# Reading a nanobody interface on a DUF2283 protein

The target is a protein containing DUF2283, a domain of unknown function. The site considered here spans several β-strands and their neighboring loops, with both charged and hydrophobic side chains.

Target sequence: MKIKYHYDSEVDAIAIEIDIKKSDITIELTEHILVDMTNDGKLAGLEILDASEELSKLFNRAVSKEEMKQLLCEIKPESANGYLLQFESPQKKQKAASVLIPLYQSPLASV

The binder is a 113-residue nanobody with binding loops CDR1, CDR2 and CDR3.

Starting sequence: EVQLVESGGGVVQPGGSLRLSCVASRITSIPYNMAWYRQTPGNQRDWLATIMRHRGTHYADSVKGRFTVSRDNAKNTVYLQMNSLRPEDTALYYCRDKFYDYWGQGTLVTVSS

Backbone model:
Amino acid sequence: MKIKYHYDSEVDAIAIEIDIKKSDITIELTEHILVDMTNDGKLAGLEILDASEELSKLFNRAVSKEEMKQLLCEIKPESANGYLLQFESPQKKQKAASVLIPLYQSPLASV
Amino acid sequence: EVQLVESGGGVVQPGGSLRLSCVASRITSIPYNMAWYRQTPGNQRDWLATIMRHRGTHYADSVKGRFTVSRDNAKNTVYLQMNSLRPEDTALYYCRDKFYDYWGQGTLVTVSS
């Protein structure tokens, strides 16, 4: 998927734009992971709070704010409703990934 | 492309209040993180506050407790409420879209007796 990745070191947050112009609803997957969705259930955006800590969990090591600025990010469809979120640290030559399953059900889409 | 326009600057006495506005135009989507900065002559722009798209606000120590940032996503507008203003708050105030890295032209705030 075509994405734009931004790490904001002043607030320690990741923002990922996919198609935010079409976003209709935001789903809280966790207290630190928020997903923007379209009315028809497509991923439009993603925000990760406390991002260096969240990525330290994902990489299973400390990830500094300076390393966060250098990360590469990729999102791939994994299933009908799932996405593979992958980060690469060029500094450490390491990749880490997680599966996102946004559970969105619009009242209008249920018809 | 996004265009940011600040307004609400003016002259105010010490201890007074002002509310600045930053309107994002030429977009149909809600901006992610928006921030306020200020600049005095001969100095770099200083970060003051950030409001995140979904959660939370963050402040520089110099304005914490006196300034409040808020947003109205339906209007694509970010506000900076400035209370208990001091002469050292005199500056040109800018808003910034931190995701697309756009800046406004600035609005002047002067705090003097």
């Amino acid at each position: 998927m075509k994405i734009k990745y931004h790490y904001d070191s002043e607030v320690d947050a990741i923002a990922i734009e996919i198609d935010i112009k079409k976003s209709d609803i935001t789903i809280e997957l966790t207290e630190h992971i928020l997903v923007d969705m379209t009315n028809d259930g497509k991923l439009a955006g993603l925000e990760i709070l406390d991002a260096s800590e969240e990525l330290s969990k994902l990489f299973n090591r400390a990830v500094s704010k300076e390393e966060m600025k250098q990360l590469l990010c990729e999102i791939k469809p994994e299933s009908a409703n799932g996405y593979l979120l992958q980060f690469e640290s060029p500094q450490k030559k390491q990749k880490a990934a997680s599966v996102l399953i946004p559970l969105y059900q619009s009242p209008l889409a249920s018809v | 492309e996004v265009q940011l326009v600040e307004s609400g600057g003016g002259v105010v006495q010490p201890g007074g209040s002002l509310r600045l506005s930053c309107v994002a135009s030429r977009i149909t989507s809600i901006p992610y993180n928006m921030a306020w900065y200020r600049q005095t002559p001969g100095n770099q722009r200083d970060w003051l506050a950030t409001i995140m798209r979904h959660r939370g606000t963050h402040y520089a120590d110099s304005v914490k407790g006196r300034f409040t940032v808020s947003r109205d996503n339906a209007k694509n507008t970010v506000y900076l409420q400035m209370n208990s203003l001091r002469p050292e708050d005199t500056a040109l105030y800018y808003c910034r879209d931190k995701f697309y890295d756009y800046w406004g032209q600035g609005t002047l705030v002067t705090v003097s007796s």

All structures and binding effects here are computed, and none has been tested experimentally. Numbering is sequential along each chain and follows no antibody scheme. Each round mutates the reference, meaning the best design so far. Mutated residues always belong to the binder, and the residues they touch belong to the target.

## CDR3 and the target's N-terminal strand

Problem 1. Binder Lys98 forms salt bridges with target Asp8 and Glu10, and Tyr100 rests against Lys4. Would K98H with Y100N give a stronger or weaker predicted binder?

Solution. Neither; it is comparable, and the reference stays. His98 hydrogen-bonds to His6, Asp8 and Glu10, and Asn100 to Lys4. These bonds may compensate for the lost contacts.

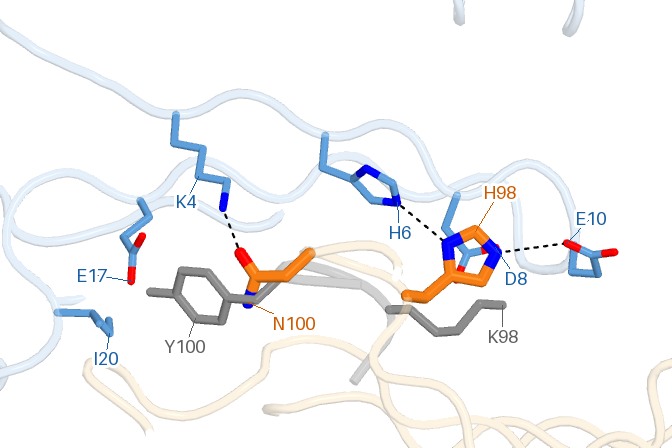
K98H and Y100N near target Lys4, His6, Asp8 and Glu10, with old side chains gray, new ones orange and target residues blue. Here and below, any dashes link polar atoms that lie close in one sampled model; the description keeps to bonds found in a majority of the models.

Problem 2. Phe99 packs against target Lys4, His6, Ala15 and Glu17. Is predicted binding preserved, improved or reduced by F99Y?

Solution. Reduced, so Phe99 stays. Tyrosine keeps those contacts and adds hydrogen bonds to the target backbone. The contacts do not explain the loss, though burying a hydroxyl may be costly.

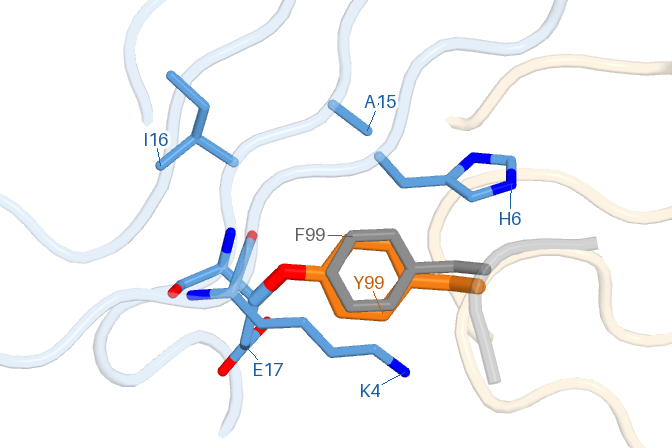
F99Y beside target Lys4, His6, Ala15 and Glu17.

Problem 3. Tyr100 leans on target Lys4. What would you expect from Y100I alone?

Solution. Expect weaker binding; the mutation is dropped. Ile100 finds no lasting partner. Both tyrosine and asparagine reach Lys4, suggesting that this position benefits from a side chain able to engage it.

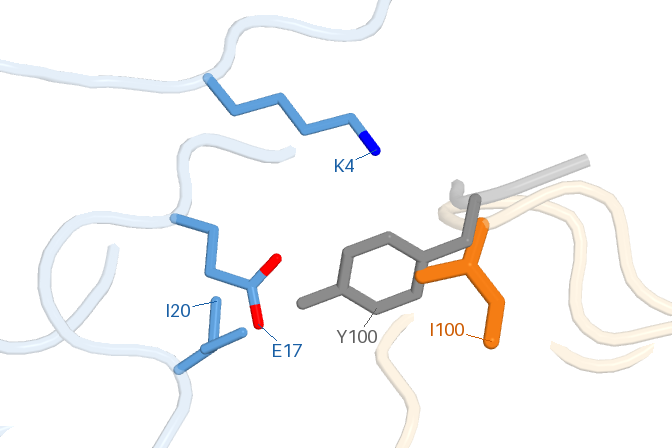
Y100I near target Lys4, Glu17 and Ile20.

## CDR1 and CDR2 across the target's sheet

Problem 4. Asn33 only grazes target Asp8, Val11 and Glu47. His54 packs against Thr26, Leu34 and Glu47 and hydrogen-bonds to Asp36. True or false: N33H with H54S strengthens predicted binding.

Solution. False; it weakens, and both are discarded. His33 gains hydrogen bonds to Asp8 and Glu47, but Ser54 retains only Leu34. Losing the well-connected His54 may be the cost, although neither mutation is tried alone.

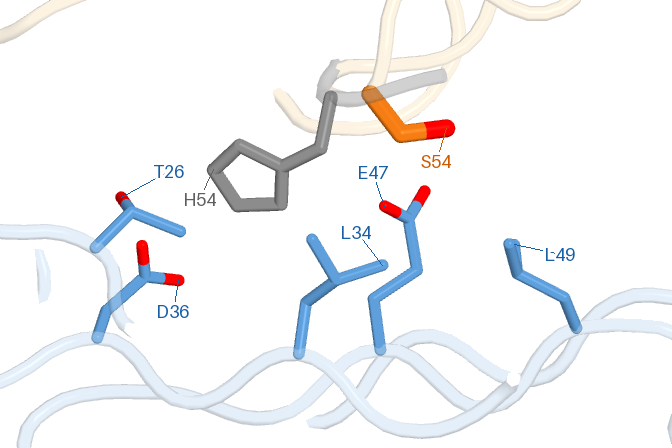
H54S among target Thr26, Leu34, Asp36 and Glu47.

Problem 5. Arg55 forms a salt bridge with target Glu28, bonds to the Glu31 backbone and touches Leu34 and Leu49. Does R55M, together with N33Y at the loosely engaged Asn33, leave predicted binding intact?

Solution. Yes, essentially untouched, so the reference stands. Tyr33 contacts Ala15, while Met55 lies against Glu47 and Leu49. Either the salt bridge matters little or the new packing offsets its loss.

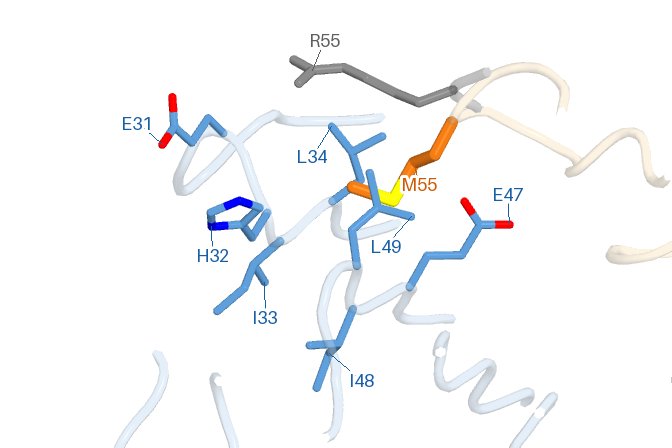
R55M near target Glu31, Leu34, Glu47 and Leu49.

Problem 6. Asn33 still only brushes target Asp8, Val11 and Glu47. After N33L, does predicted binding go down?

Solution. No, it goes up, and this becomes the reference. Leu33 packs against His6 and Asp8, while binder Tyr32 gains hydrogen bonds to Asp36 and the Leu46 backbone, giving up one to Ile16. Leucine probably fills space that asparagine leaves underused.

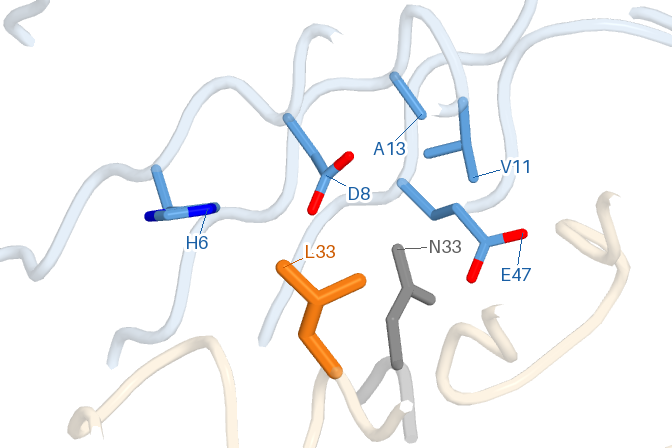
N33L near target His6, Asp8, Val11 and Ala13.

Problem 7. Arg55 now pairs with target Glu28, touches Leu34 and Leu49, and bonds to Glu47 through its backbone. Would R55K give a stronger or weaker predicted binder?

Solution. Neither, and Arg55 stays. Lysine keeps the Glu28 salt bridge and the Leu34 contact. With the methionine result, this suggests a position tolerant of long, flexible side chains.

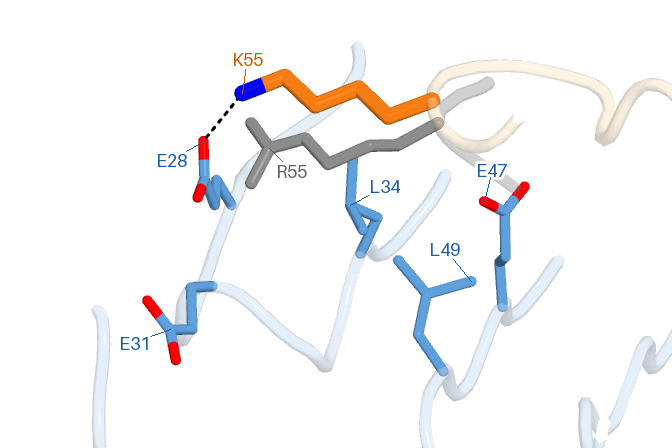
R55K near target Glu28, Leu34, Glu47 and Leu49.

Problem 8. Ile30 has no persistent target contact. Arg53 touches Ile20 and bonds to Glu47 through its backbone. Is predicted binding preserved, improved or reduced by I30L with R53S?

Solution. Reduced; neither is kept. Leu30 also stays clear of the target, and Ser53 bonds to Glu47 but loses Ile20. Removing a long, positive side chain beside acidic residues is a plausible cause, though the pair prevents a firm assignment.

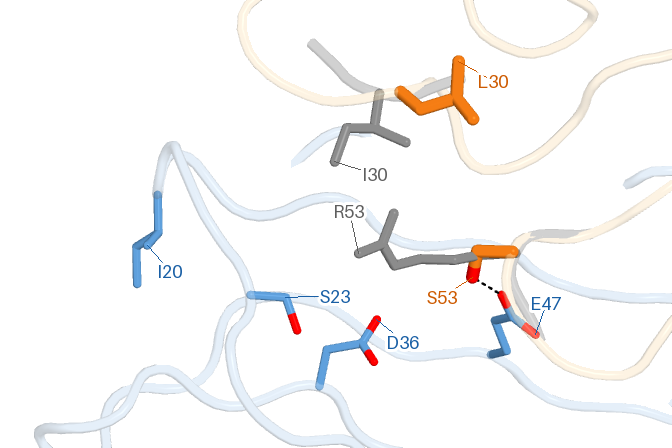
I30L and R53S near target Ile20, Ser23, Asp36 and Glu47.

## The strand contacts of CDR3 and CDR2

Problem 9. Phe99 sits against target Lys4, His6, Ala15 and Glu17. What would you expect from F99W?

Solution. Expect weaker binding, so the reference holds. Trp99 adds Tyr5 but loses Glu17, and binder Tyr32 loses its hydrogen bonds to Asp36 and Leu46. The larger ring may disturb the fit.

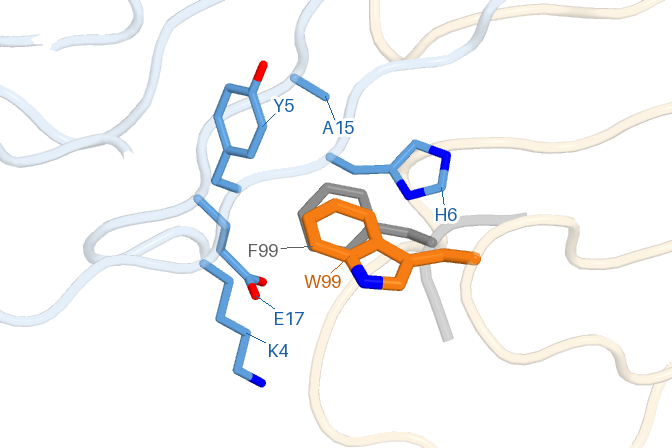
F99W beside target Lys4, Tyr5, His6, Ala15 and Glu17.

Problem 10. Met52 packs against target Ala13, Ala15 and Glu47. True or false: M52D strengthens predicted binding.

Solution. False; it weakens, and Met52 stays. Asp52 loses both alanine contacts and puts a negative charge next to Glu47. Repulsion and lost hydrophobic packing probably both contribute.

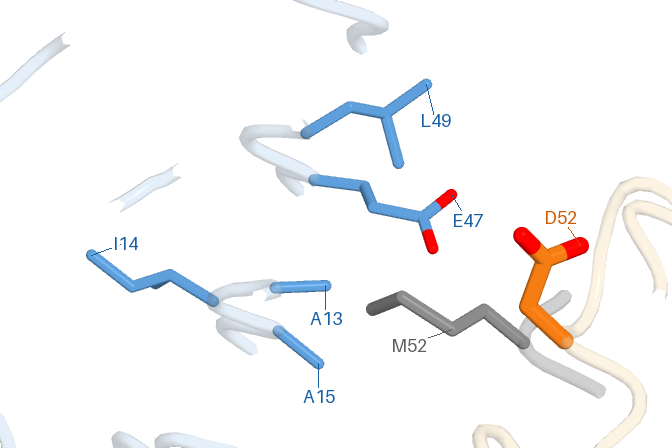
M52D near target Ala13, Ala15 and Glu47.

Problem 11. Gly56 makes a backbone hydrogen bond to target Glu47, and Phe99 touches Lys4, His6, Ala15 and Glu17. Does G56R with F99L leave predicted binding intact?

Solution. Yes, and it improves it; both enter the reference. Arg56 reaches Leu49, and Leu99 lies along Lys4, Tyr5 and His6. Added reach at one position and reduced bulk at the other could each help, but their shares cannot be separated.

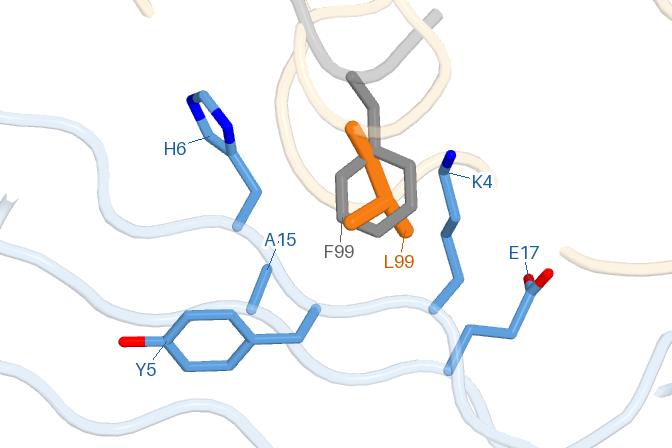
F99L beside target Lys4, Tyr5, His6, Ala15 and Glu17.

Problem 12. Leu99 covers target Lys4, Tyr5 and His6. After L99G, does predicted binding go down?

Solution. Yes, so leucine stays. Gly99 offers only a backbone hydrogen bond to Lys4. Given the tyrosine and tryptophan results, this spot seems to suit a nonpolar side chain of moderate size.

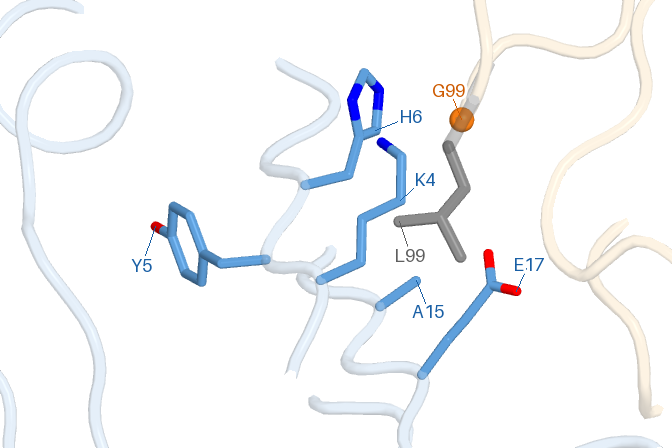
L99G beside target Lys4, Tyr5 and His6.

## The rim and the acidic patches

Problem 13. Ser29 hydrogen-bonds to target Glu17. Would S29L give a stronger or weaker predicted binder?

Solution. Weaker, and it is set aside. Leu29 merely skims Glu17 and Lys21. It apparently gives up a hydrogen bond without finding hydrophobic surface in return.

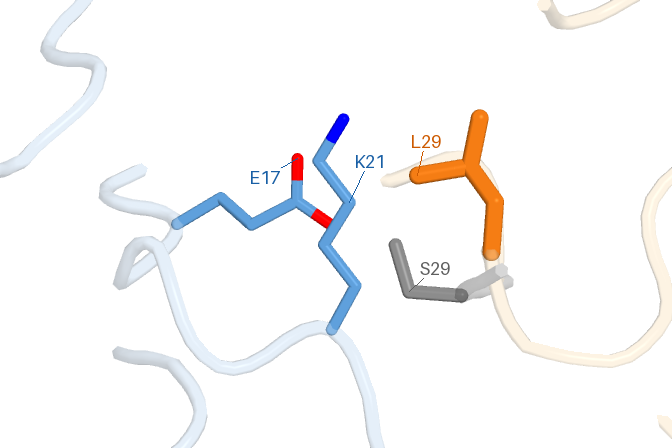
S29L near target Glu17 and Lys21.

Problem 14. Thr28 touches target Ile20. Is predicted binding preserved, improved or reduced by T28I?

Solution. Preserved, and the reference is unchanged. Ile28 rests on Lys21 instead, probably trading one peripheral contact for another of similar value.

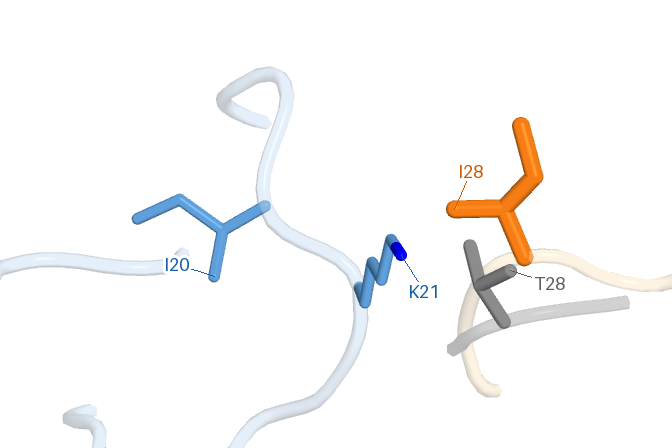
T28I near target Ile20 and Lys21.

Problem 15. Lys98 packs against target Asp8 and forms salt bridges with Asp8 and Glu10. What would you expect from K98I?

Solution. Expect weaker binding; lysine is retained. Ile98 touches only His6 and leaves both carboxylates without this partner. Histidine could still hydrogen-bond to them in round 1, so polar pairing appears to be what matters.

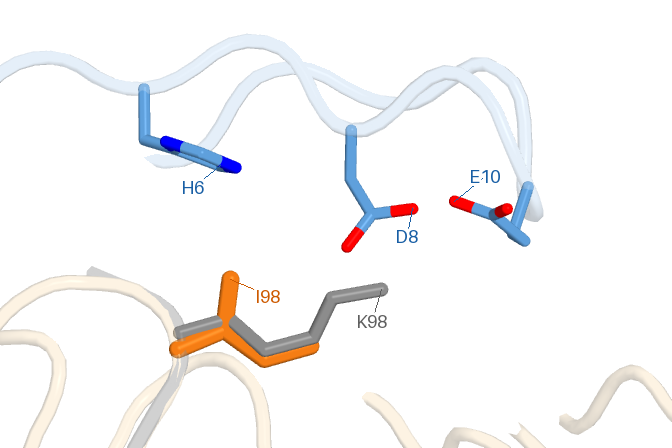
K98I near target His6, Asp8 and Glu10.

Problem 16. Met52 now contacts target Ala13, Glu47 and Leu49. True or false: M52Y strengthens predicted binding.

Solution. False; it is essentially unchanged, and Met52 stays. Tyr52 packs against Ala15 and Glu47 and hydrogen-bonds to the latter, while several neighboring contacts shift. Unlike aspartate, a large neutral residue seems acceptable here.

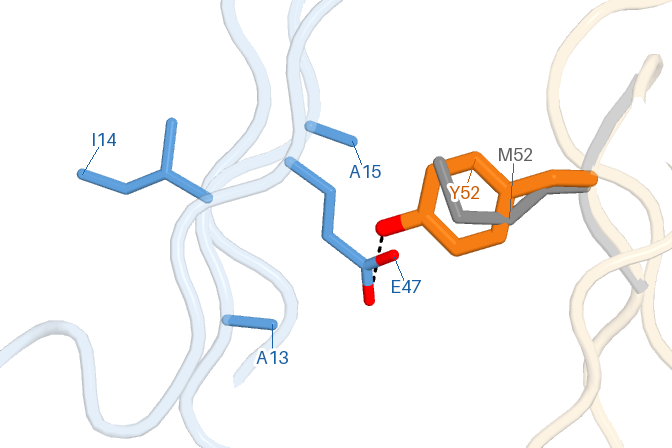
M52Y near target Ala13, Ala15 and Glu47, with the old binder laid onto the new pose.

Problem 17. His58 packs against target Val11. Does H58G leave predicted binding intact?

Solution. Yes, and it improves it, making a new reference. Gly58 hardly reaches Val11, while binder Leu33 regains contact with Asp8. Removing the ring may let the binder settle better, but the contacts give no clear explanation.

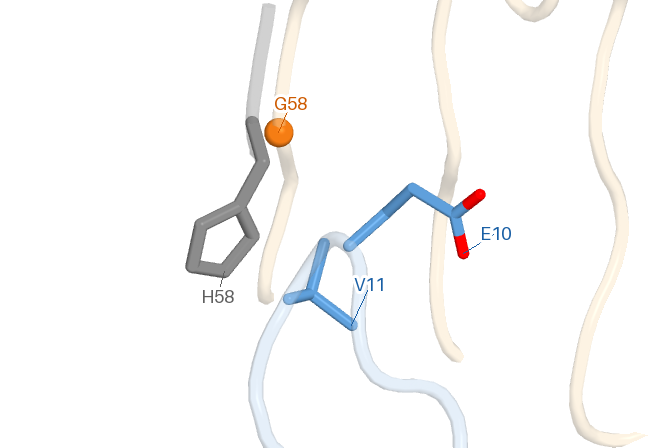
H58G near target Glu10 and Val11.

Problem 18. Leu33 packs against target His6 and Asp8, and Lys98 pairs with Asp8 and Glu10. After L33K with K98N, does predicted binding go down?

Solution. Yes, sharply, and both are rejected. The complex has no reliable modeled arrangement, so new contacts cannot be read. Replacing a hydrophobic contact and a salt-bridging residue at once may remove too much support around Asp8.

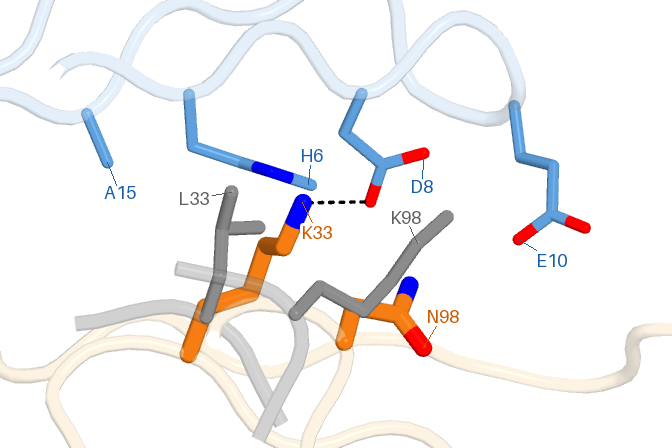
L33K and K98N with target His6, Asp8, Glu10 and Ala15.

Problem 19. Neither Ile30 nor Pro31 holds a steady contact with the target. Would I30N with P31L give a stronger or weaker predicted binder?

Solution. Stronger, and both are kept. Asn30 hydrogen-bonds to Glu17 and to the backbones of Lys21 and Ser23, while Leu31 makes no regular contact. The asparagine network is the visible gain, but removing proline may help the loop form it.

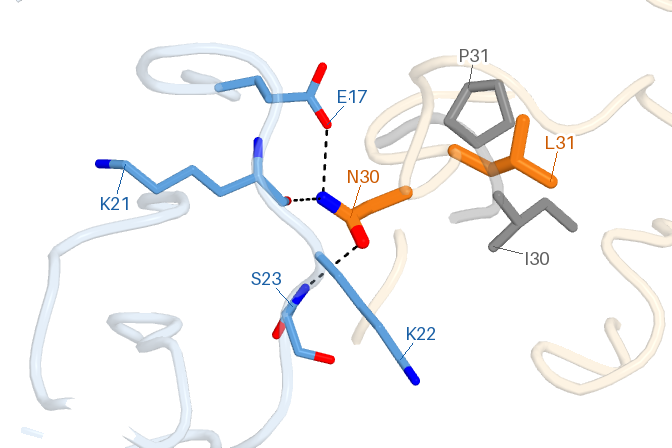
I30N and P31L near target Glu17, Lys21, Lys22 and Ser23.

## The whole interface

The best design comes from round 19 and carries I30N, P31L, N33L, G56R, H58G and F99L. It is predicted to bind far better than the starting nanobody, with a confidently modeled interface.

Final sequence: EVQLVESGGGVVQPGGSLRLSCVASRITSNLYLMAWYRQTPGNQRDWLATIMRHRRTGYADSVKGRFTVSRDNAKNTVYLQMNSLRPEDTALYYCRDKLYDYWGQGTLVTVSS

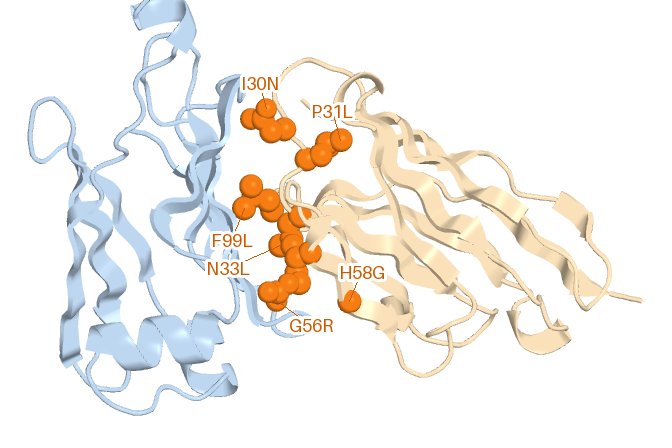
The final complex, with the target pale blue, the binder pale orange and side chains that differ from the start shown as orange spheres.

The predictions favor medium-sized hydrophobic side chains against the target's N-terminal strand: binder Leu33 on His6, Asp8 and Ala15, and Leu99 along Lys4 to His6. Beside them, Tyr100 engages target Lys4 and Glu17. Binder position 52 suits a sizeable neutral residue, such as methionine against target Ala13 and Glu47.

Around this packing, the models favor positive or hydrogen-bonding partners for the target's acidic residues. Binder Lys98 meets Asp8 and Glu10; Tyr32, Arg53 and His54 meet Asp36; Arg56 meets Asp50; and Asn30 links Glu17 to the nearby target loop. Evidence for positions 30, 53, 54 and 56 comes from paired mutations, and Tyr32 is never varied. Glycine is favored over histidine at binder position 58, while 28 and 55 tolerate the changes tried.

The predictions argue against a negative charge at binder position 52, against tyrosine, tryptophan or glycine at 99, and against purely aliphatic replacements at 29, 98 and 100. The most damaging change in the models is giving up Leu33 and Lys98 together.